# Side-chain changes in a minibinder against PurS

The target is PurS from a Chloroflexota bacterium, a subunit of the purine biosynthesis enzyme phosphoribosylformylglycinamidine synthase. The binder's site comprises two helical segments, their adjoining loops and nearby strand residues, and mixes nonpolar with polar side chains.

Target sequence: MRRASSALRGANCCAPGPADVPRYKAEIHVTLKRTVNDPQGLTIKGGLHSLGYAGVDAVRAGKYIEVWLDAPDEADAASQVDAMCDQLLANPVIEDYRFSVADGERRKESSHGTRDV

Starting binder sequence: QNPFTEEMKEHIRKDFEESVKKRGMSKKQLNAIVKLDEAYKKYYEEQLKLAGNDRHKRAIYSDSIEFYSFIIRQLKKLAQ

Computed backbone of the complex, before any changes:
Amino acid sequence: MRRASSALRGANCCAPGPADVPRYKAEIHVTLKRTVNDPQGLTIKGGLHSLGYAGVDAVRAGKYIEVWLDAPDEADAASQVDAMCDQLLANPVIEDYRFSVADGERRKESSHGTRDV
Amino acid sequence: QNPFTEEMKEHIRKDFEESVKKRGMSKKQLNAIVKLDEAYKKYYEEQLKLAGNDRHKRAIYSDSIEFYSFIIRQLKKLAQ
Repeated sequence: MRRASSALRGANCCAPGPADVPRYKAEIHVTLKRTVNDPQGLTIKGGLHSLGYAGVDAVRAGKYIEVWLDAPDEADAASQVDAMCDQLLANPVIEDYRFSVADGERRKESSHGTRDV
Repeated sequence: QNPFTEEMKEHIRKDFEESVKKRGMSKKQLNAIVKLDEAYKKYYEEQLKLAGNDRHKRAIYSDSIEFYSFIIRQLKKLAQ
């Protein structure tokens, strides 16, 4: 009789290959909080005005970060990405973040060593 | 326009102190954010070197460098 609930699968060299563990892509947008002036945005607005774009009312500049990760499901991936943003990717004092998580495309890399790497 | 006034800097300093305490940010977390922000600052420094005579790009990159320098300074003080 086998314990089906034992470890996920195998040791380090026998872990499921990349194809057996779902991969996700997170698209992360980090912007300054509304209470923080955006000096880059104000400078960009001024530059656009001097190029003739007089109708530009406001500019907010931010960061776009992509993270690829292996996770058992989308909810787990989202939970991990949220923690990454809260702990590192966004400065919680001055920045807000939002993200989306979707199925990540598999990488086809011929220089890949074993399938378990 | 005046994007980065002494008044705005003072408000940011207070917001940093209050937010770090409220959120319980550890020294380890603060130092990790410093390293990330130093990388962003370095990126803008390199972009500034490549901007040539483009006055608008130079202004954008200069302003970003000044902003990150200030933020990094606040984070390092609180990580002490």

The binder has 80 residues and three helices. All structures and changes in binding described here come from computational prediction, and none is a laboratory measurement. Each variant is made from, and compared with, the best design so far, called the incumbent.

## Aspartate 37 to asparagine

Asp37, in binder helix 2, lies at the edge of contact with target Lys63 and Asn91. The asparagine variant is predicted to bind worse, and the starting design remains the incumbent. No reliable bound arrangement emerges, so the new contacts are unknown. Asparagine keeps the shape of aspartate without its charge, which may remove an attraction to the target lysine.

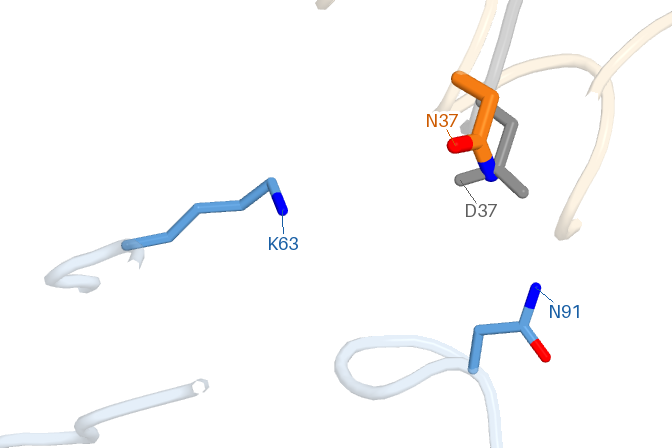
Binder aspartate 37 to asparagine, with the old side chain in gray, the new one in orange, and target Lys63 and Asn91 in blue. These views use one predicted model apiece and draw its polar contacts as dashes; the text follows the consensus of the predictions, so the two can differ.

## Serine 64 to threonine

Ser64, in binder helix 3, only grazes target Gln40. Threonine here tends to leave predicted binding alone, and the change is not kept. Its contact with Gln40 is just as marginal, suggesting that the added methyl group finds little to do.

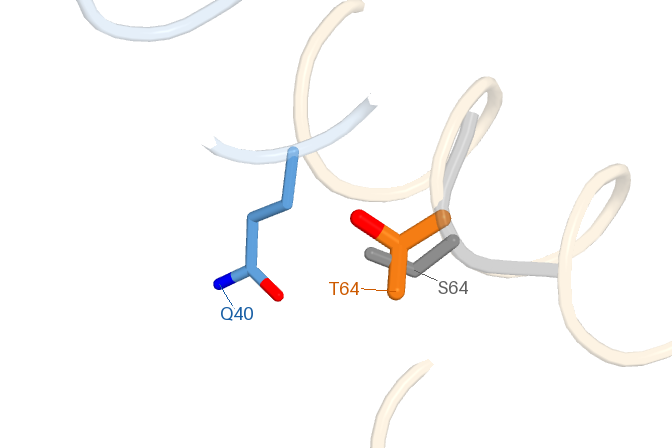
Binder serine 64 to threonine, beside target Gln40.

## Aspartate 63 to threonine

Asp63, also in binder helix 3, forms a hydrogen bond with target Thr43. With threonine, predicted affinity is greatly improved, and this variant becomes the incumbent.

Thr63 keeps the hydrogen bond and also rests against target Pro39. Its hydroxyl and methyl groups probably suit these polar and nonpolar neighbours, without the cost of partly burying a charge. Elsewhere, binder Phe4 gains contact with Pro39, while binder Tyr68 loses its hydrogen bond to target Lys63.

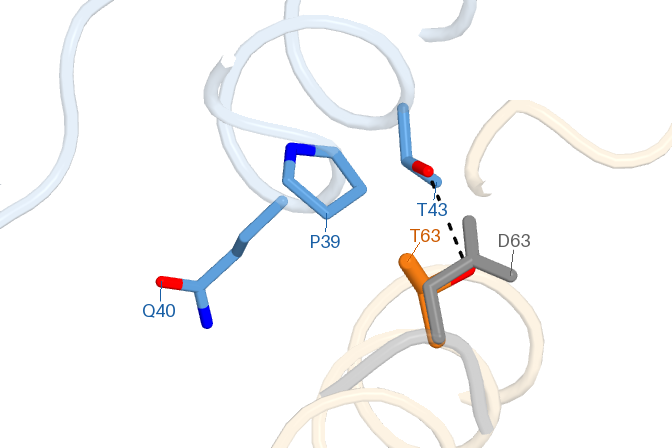
Binder aspartate 63 to threonine, with target Pro39, Gln40 and Thr43.

## Glutamine 29 to serine

Gln29, in binder helix 2, hydrogen-bonds to the backbone of target Asp86 and lies against target Gln87. The serine variant is expected to bind about equally well and is not carried forward. Ser29 still touches Gln87 and bonds to that residue's backbone instead, so one polar interaction appears to substitute for the other.

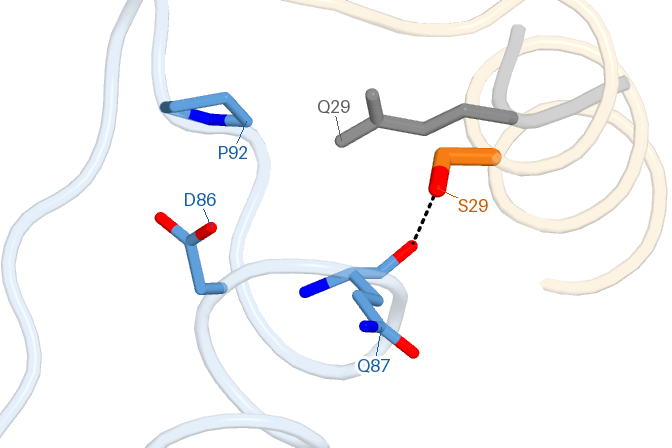
Binder glutamine 29 to serine, near target Asp86, Gln87 and Pro92.

## Tyrosine 68 to tryptophan

In the incumbent, Tyr68 of binder helix 3 only brushes target Lys63. Tryptophan at this position tends to worsen modelled binding, so tyrosine stays. The larger ring lies against target Lys63 and Ile94, and binder Leu36 gains contact with target Leu89. These added contacts do not explain the decline.

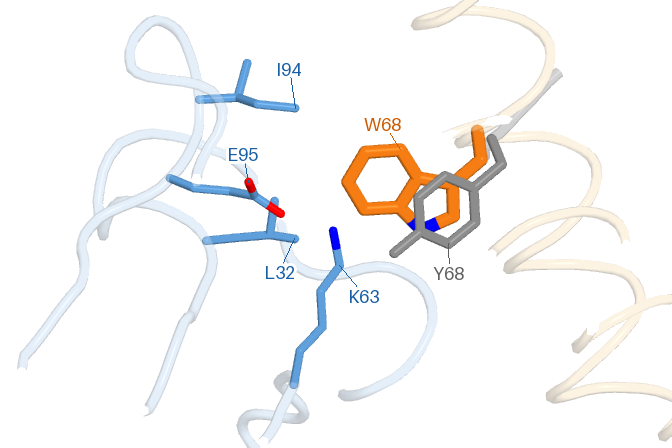
Binder tyrosine 68 to tryptophan, with target Leu32, Lys63, Ile94 and Glu95.

## Phenylalanine 67 to arginine

Phe67, in binder helix 3, sets its ring against target Leu32 and Pro39. With arginine, computed affinity is severely compromised, and the incumbent stands. The binder cannot be placed on the target with confidence. A plausible cause is that a charged group, which is costly to strip of water, now faces a nonpolar patch.

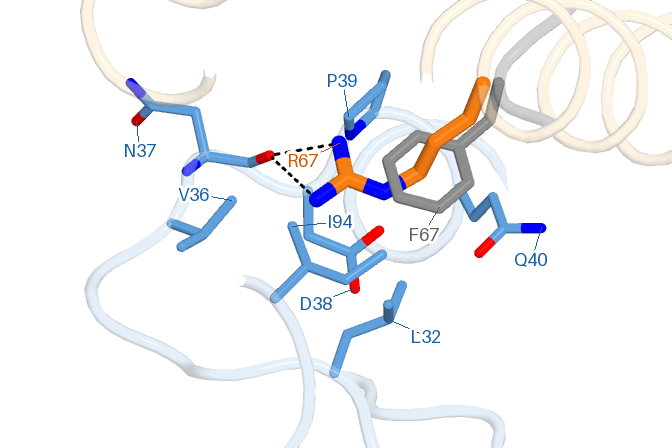
Binder phenylalanine 67 to arginine, among target residues including Leu32, Pro39, Gln40 and Ile94.

## Phenylalanine 16 to methionine

Phe16, in binder helix 1, covers Val93 and Ile94 in a target loop. The methionine variant is predicted to bind far worse and is set aside. Its position on the target is too uncertain for contacts to be assigned. Methionine is nonpolar, but its flexible chain may be a poor substitute for a broad, rigid ring.

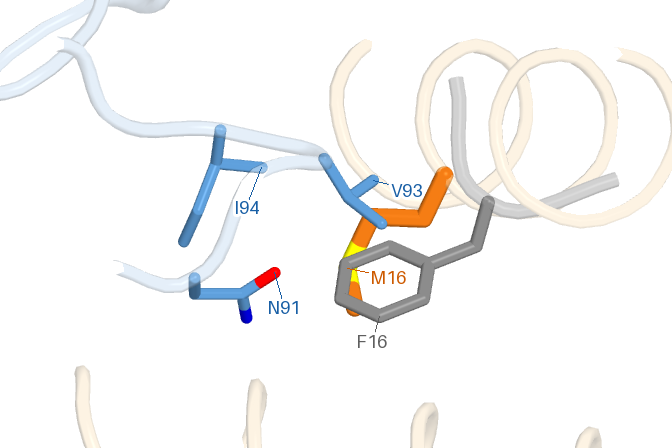
Binder phenylalanine 16 to methionine, beside target Asn91, Val93 and Ile94.

## Phenylalanine 16 to leucine

This change puts a branched aliphatic side chain in place of the binder ring that meets target Val93 and Ile94. It worsens predicted binding sharply, and Phe16 is retained. Again there is no dependable model of the complex. Taken with methionine, the result suggests that hydrophobicity alone is insufficient here and that size or shape matters.

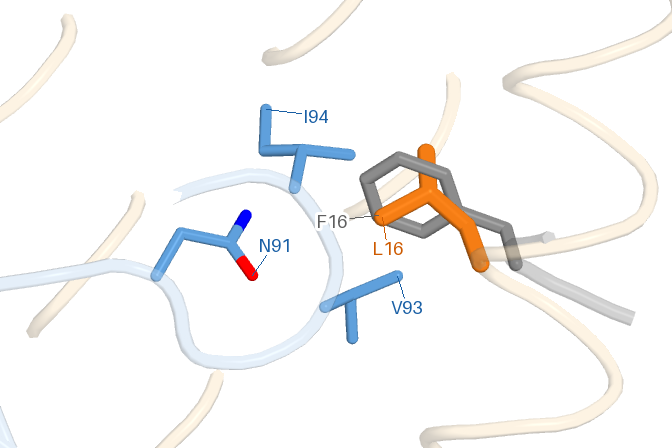
Binder phenylalanine 16 to leucine, beside target Asn91, Val93 and Ile94.

## Phenylalanine 67 to tyrosine

Tyrosine adds a hydroxyl to the binder ring that contacts target Leu32 and Pro39. Expected affinity is reduced, and the change is dropped. Tyr67 stays against Pro39 but no longer engages Leu32. The polar tip probably fits poorly on this nonpolar surface, while the retained ring may explain why the penalty is smaller than with arginine.

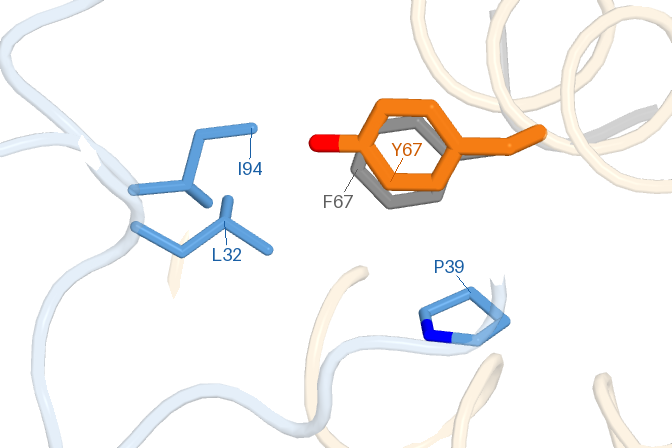
Binder phenylalanine 67 to tyrosine, with target Leu32, Pro39 and Ile94.

## Phenylalanine 67 to leucine

Leucine offers a shorter nonpolar side chain where binder Phe67 spans target Leu32 and Pro39. This variant is computed to bind far worse, leaving the incumbent in place. Leu67 touches target Pro39 and Gln40 but misses Leu32. Binder Met8 also gains contact with Pro39, and binder Ile60 loses contact with Gln40. Leucine seems to lack the reach and flat face that this patch favors.

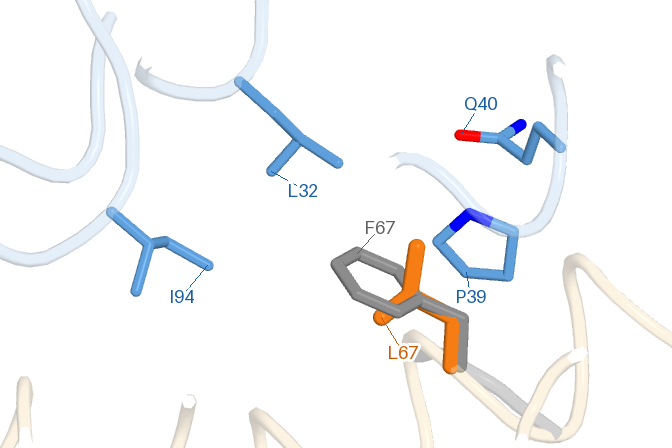
Binder phenylalanine 67 to leucine, with target Leu32, Pro39, Gln40 and Ile94.

## Phenylalanine 16 to proline

Here proline replaces the ring that binder helix 1 presents to target Val93 and Ile94. The change greatly weakens modelled binding and is not adopted. No trustworthy placement of the binder results. Loss of the aromatic ring may be reason enough, as with methionine and leucine, and proline could also distort the helix because it lacks a backbone amide hydrogen.

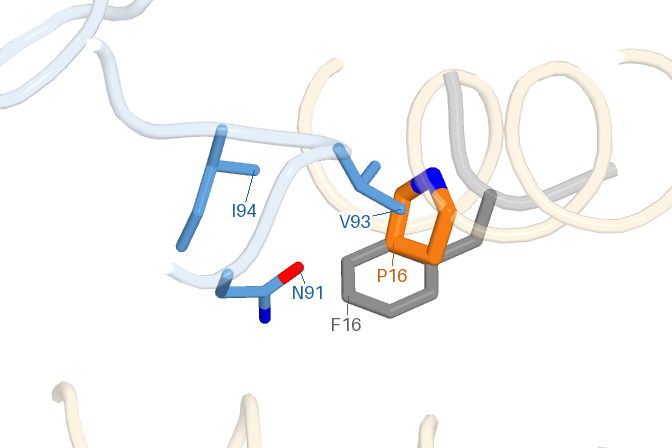
Binder phenylalanine 16 to proline, beside target Asn91, Val93 and Ile94.

## Phenylalanine 67 to asparagine

Asparagine puts a small amide where binder Phe67 meets target Leu32 and Pro39. Predicted affinity is heavily compromised, and phenylalanine remains. The bound geometry is uncertain, but a short, polar side chain presumably supplies neither the reach nor the nonpolar surface of the ring.

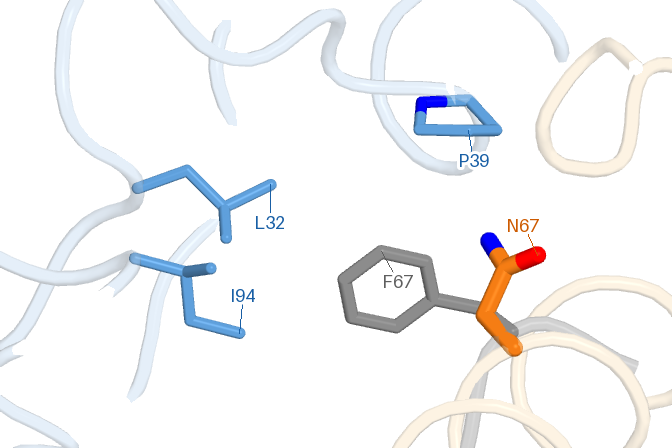
Binder phenylalanine 67 to asparagine, with target Leu32, Pro39 and Ile94.

## Tyrosine 40 to valine

Tyr40, in binder helix 2, lies against Lys63 on a target strand. The valine variant is predicted to bind worse and is not kept. Val40 scarcely reaches the lysine, although binder Leu36 gains contact with target Leu89 and binder Tyr44 forms a hydrogen bond with target Gln40. These gains apparently fail to replace the packing of a ring against the long lysine side chain.

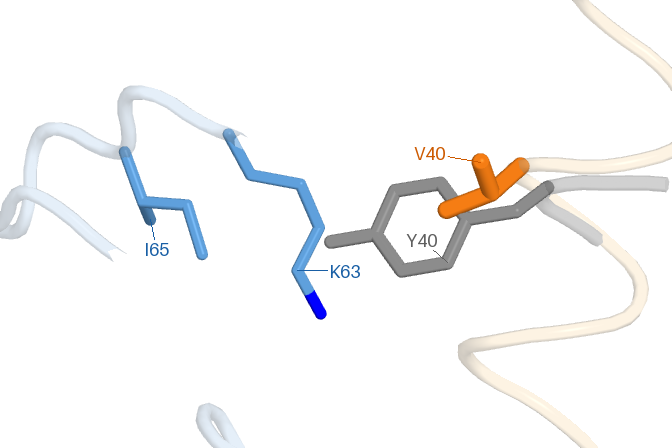
Binder tyrosine 40 to valine, near target Lys63 and Ile65.

## Isoleucine 33 to methionine

Ile33, in binder helix 2, contacts target Asn91. Methionine here tends to improve computed binding, and it joins Thr63 in the new incumbent. Met33 keeps the Asn91 contact and extends to target Leu88, so the longer, unbranched chain probably helps by covering more nonpolar surface. The gain comes despite the loss of a hydrogen bond between binder His56 and target Ser50.

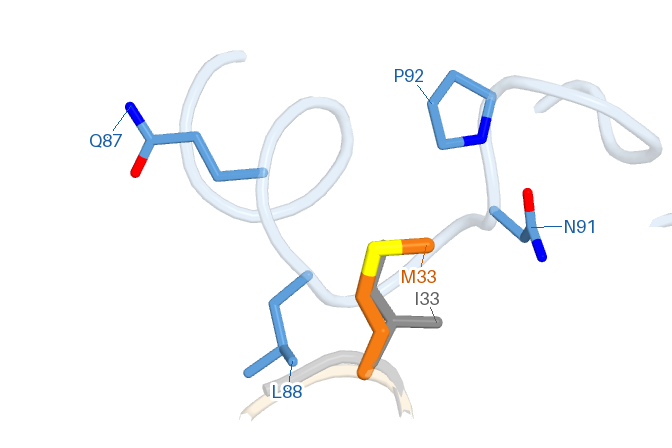
Binder isoleucine 33 to methionine, with target Gln87, Leu88, Asn91 and Pro92.

## Phenylalanine 16 to alanine

In this incumbent, binder Phe16 rests on target Val93, and alanine trims it to a methyl group. Expected affinity falls steeply, so the incumbent is unchanged. The complex cannot be modelled reliably. In line with the other changes at this position, the likely cause is removal of the broad ring facing the target loop.

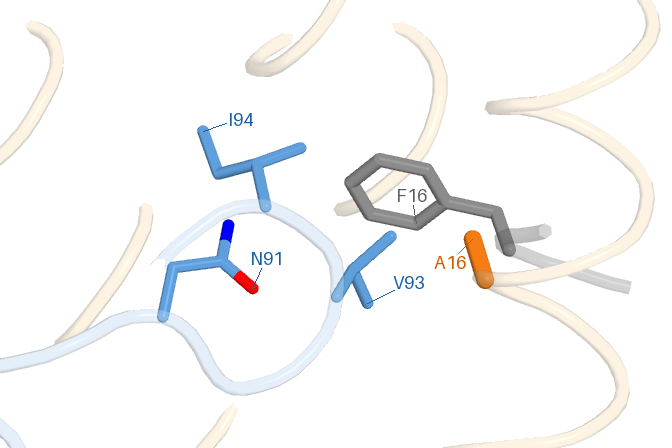
Binder phenylalanine 16 to alanine, beside target Asn91, Val93 and Ile94.

## Isoleucine 71 to asparagine

Ile71, in binder helix 3, makes a nonpolar contact with target Ile94. The asparagine variant is predicted to bind far worse and is discarded. Asn71 hardly meets Ile94, while binder Pro3 gains contact with target Leu42. The amide probably leaves Ile94 poorly covered and brings polar atoms to a surface that offers them little.

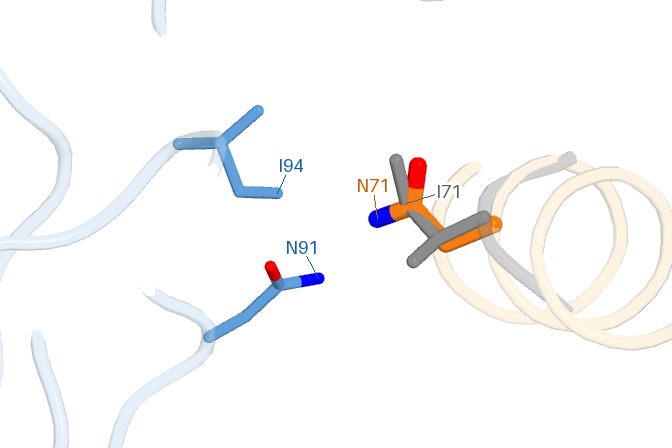
Binder isoleucine 71 to asparagine, near target Asn91 and Ile94.

## Proline 3 to tyrosine

Pro3, in the binder's N-terminal loop, makes only glancing contact with target Pro39, Leu42 and Thr43. Tyrosine tends to improve modelled binding and is carried forward with Met33 and Thr63. Tyr3 settles against Leu42 and Thr43, and the hydrogen bond from binder His56 to target Ser50 returns. The larger side chain likely covers a part of the target helix that proline leaves open.

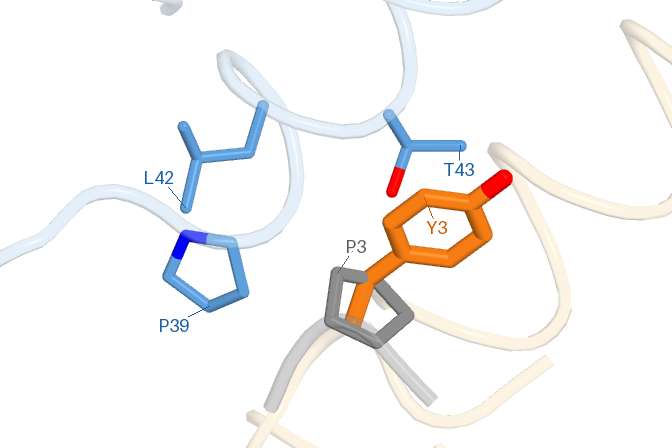
Binder proline 3 to tyrosine, with target Pro39, Leu42 and Thr43.

## Serine 19 to glutamate

Ser19, in binder helix 1, sits against target Val93. With glutamate, predicted affinity is compromised, and serine is retained. Glu19 touches the same valine, so the contacts alone do not account for the result. Placing a charge beside this nonpolar side chain may be unfavorable.

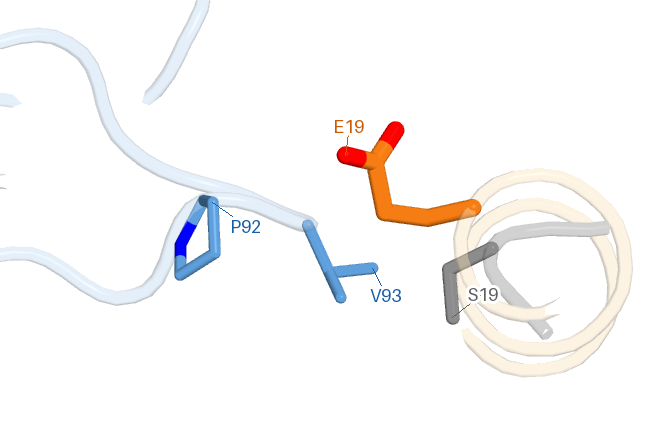
Binder serine 19 to glutamate, beside target Pro92 and Val93.

## The highest-ranked design

The best design of the series carries proline 3 to tyrosine, isoleucine 33 to methionine and aspartate 63 to threonine. It is predicted to bind far better than the starting design, and its interface is modelled with confidence.

Final binder sequence: QNYFTEEMKEHIRKDFEESVKKRGMSKKQLNAMVKLDEAYKKYYEEQLKLAGNDRHKRAIYSTSIEFYSFIIRQLKKLAQ

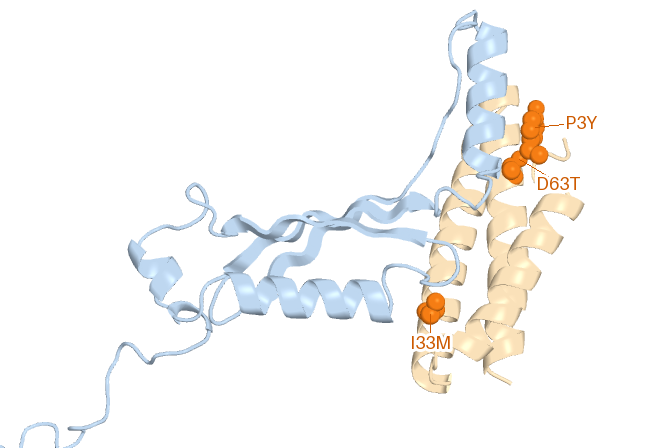
The whole final complex, with the target in pale blue, the binder in pale orange and the side chains that differ from the start as orange spheres.

## What the predictions favor in a PurS binder

The predictions favor closely fitted nonpolar side chains at three binder positions: Phe16 on target Val93, Phe67 on target Leu32 and Pro39, and Ile71 on target Ile94. Phenylalanine outranks every alternative tried at 16 and 67, including leucine at both, although no other aromatic residue is tested at 16.

Around this core, the preferred side chains match their local surface. Binder position 63 does much better with threonine than with aspartate, combining a hydrogen bond to target Thr43 with packing against target Pro39. A long, flexible methionine at 33 reaches target Leu88, a tyrosine ring at 3 covers target Leu42 and Thr43, and another at 40 lies against target Lys63. Binder positions 29 and 64 each accept the polar alternative tried.

The predictions disfavor charged or polar replacements in the core, aliphatic substitutes for its rings, glutamate at binder position 19, and exchanging binder Asp37 for its neutral amide. Bulk alone is no guide either, since tryptophan at binder position 68 adds contacts yet lowers predicted affinity.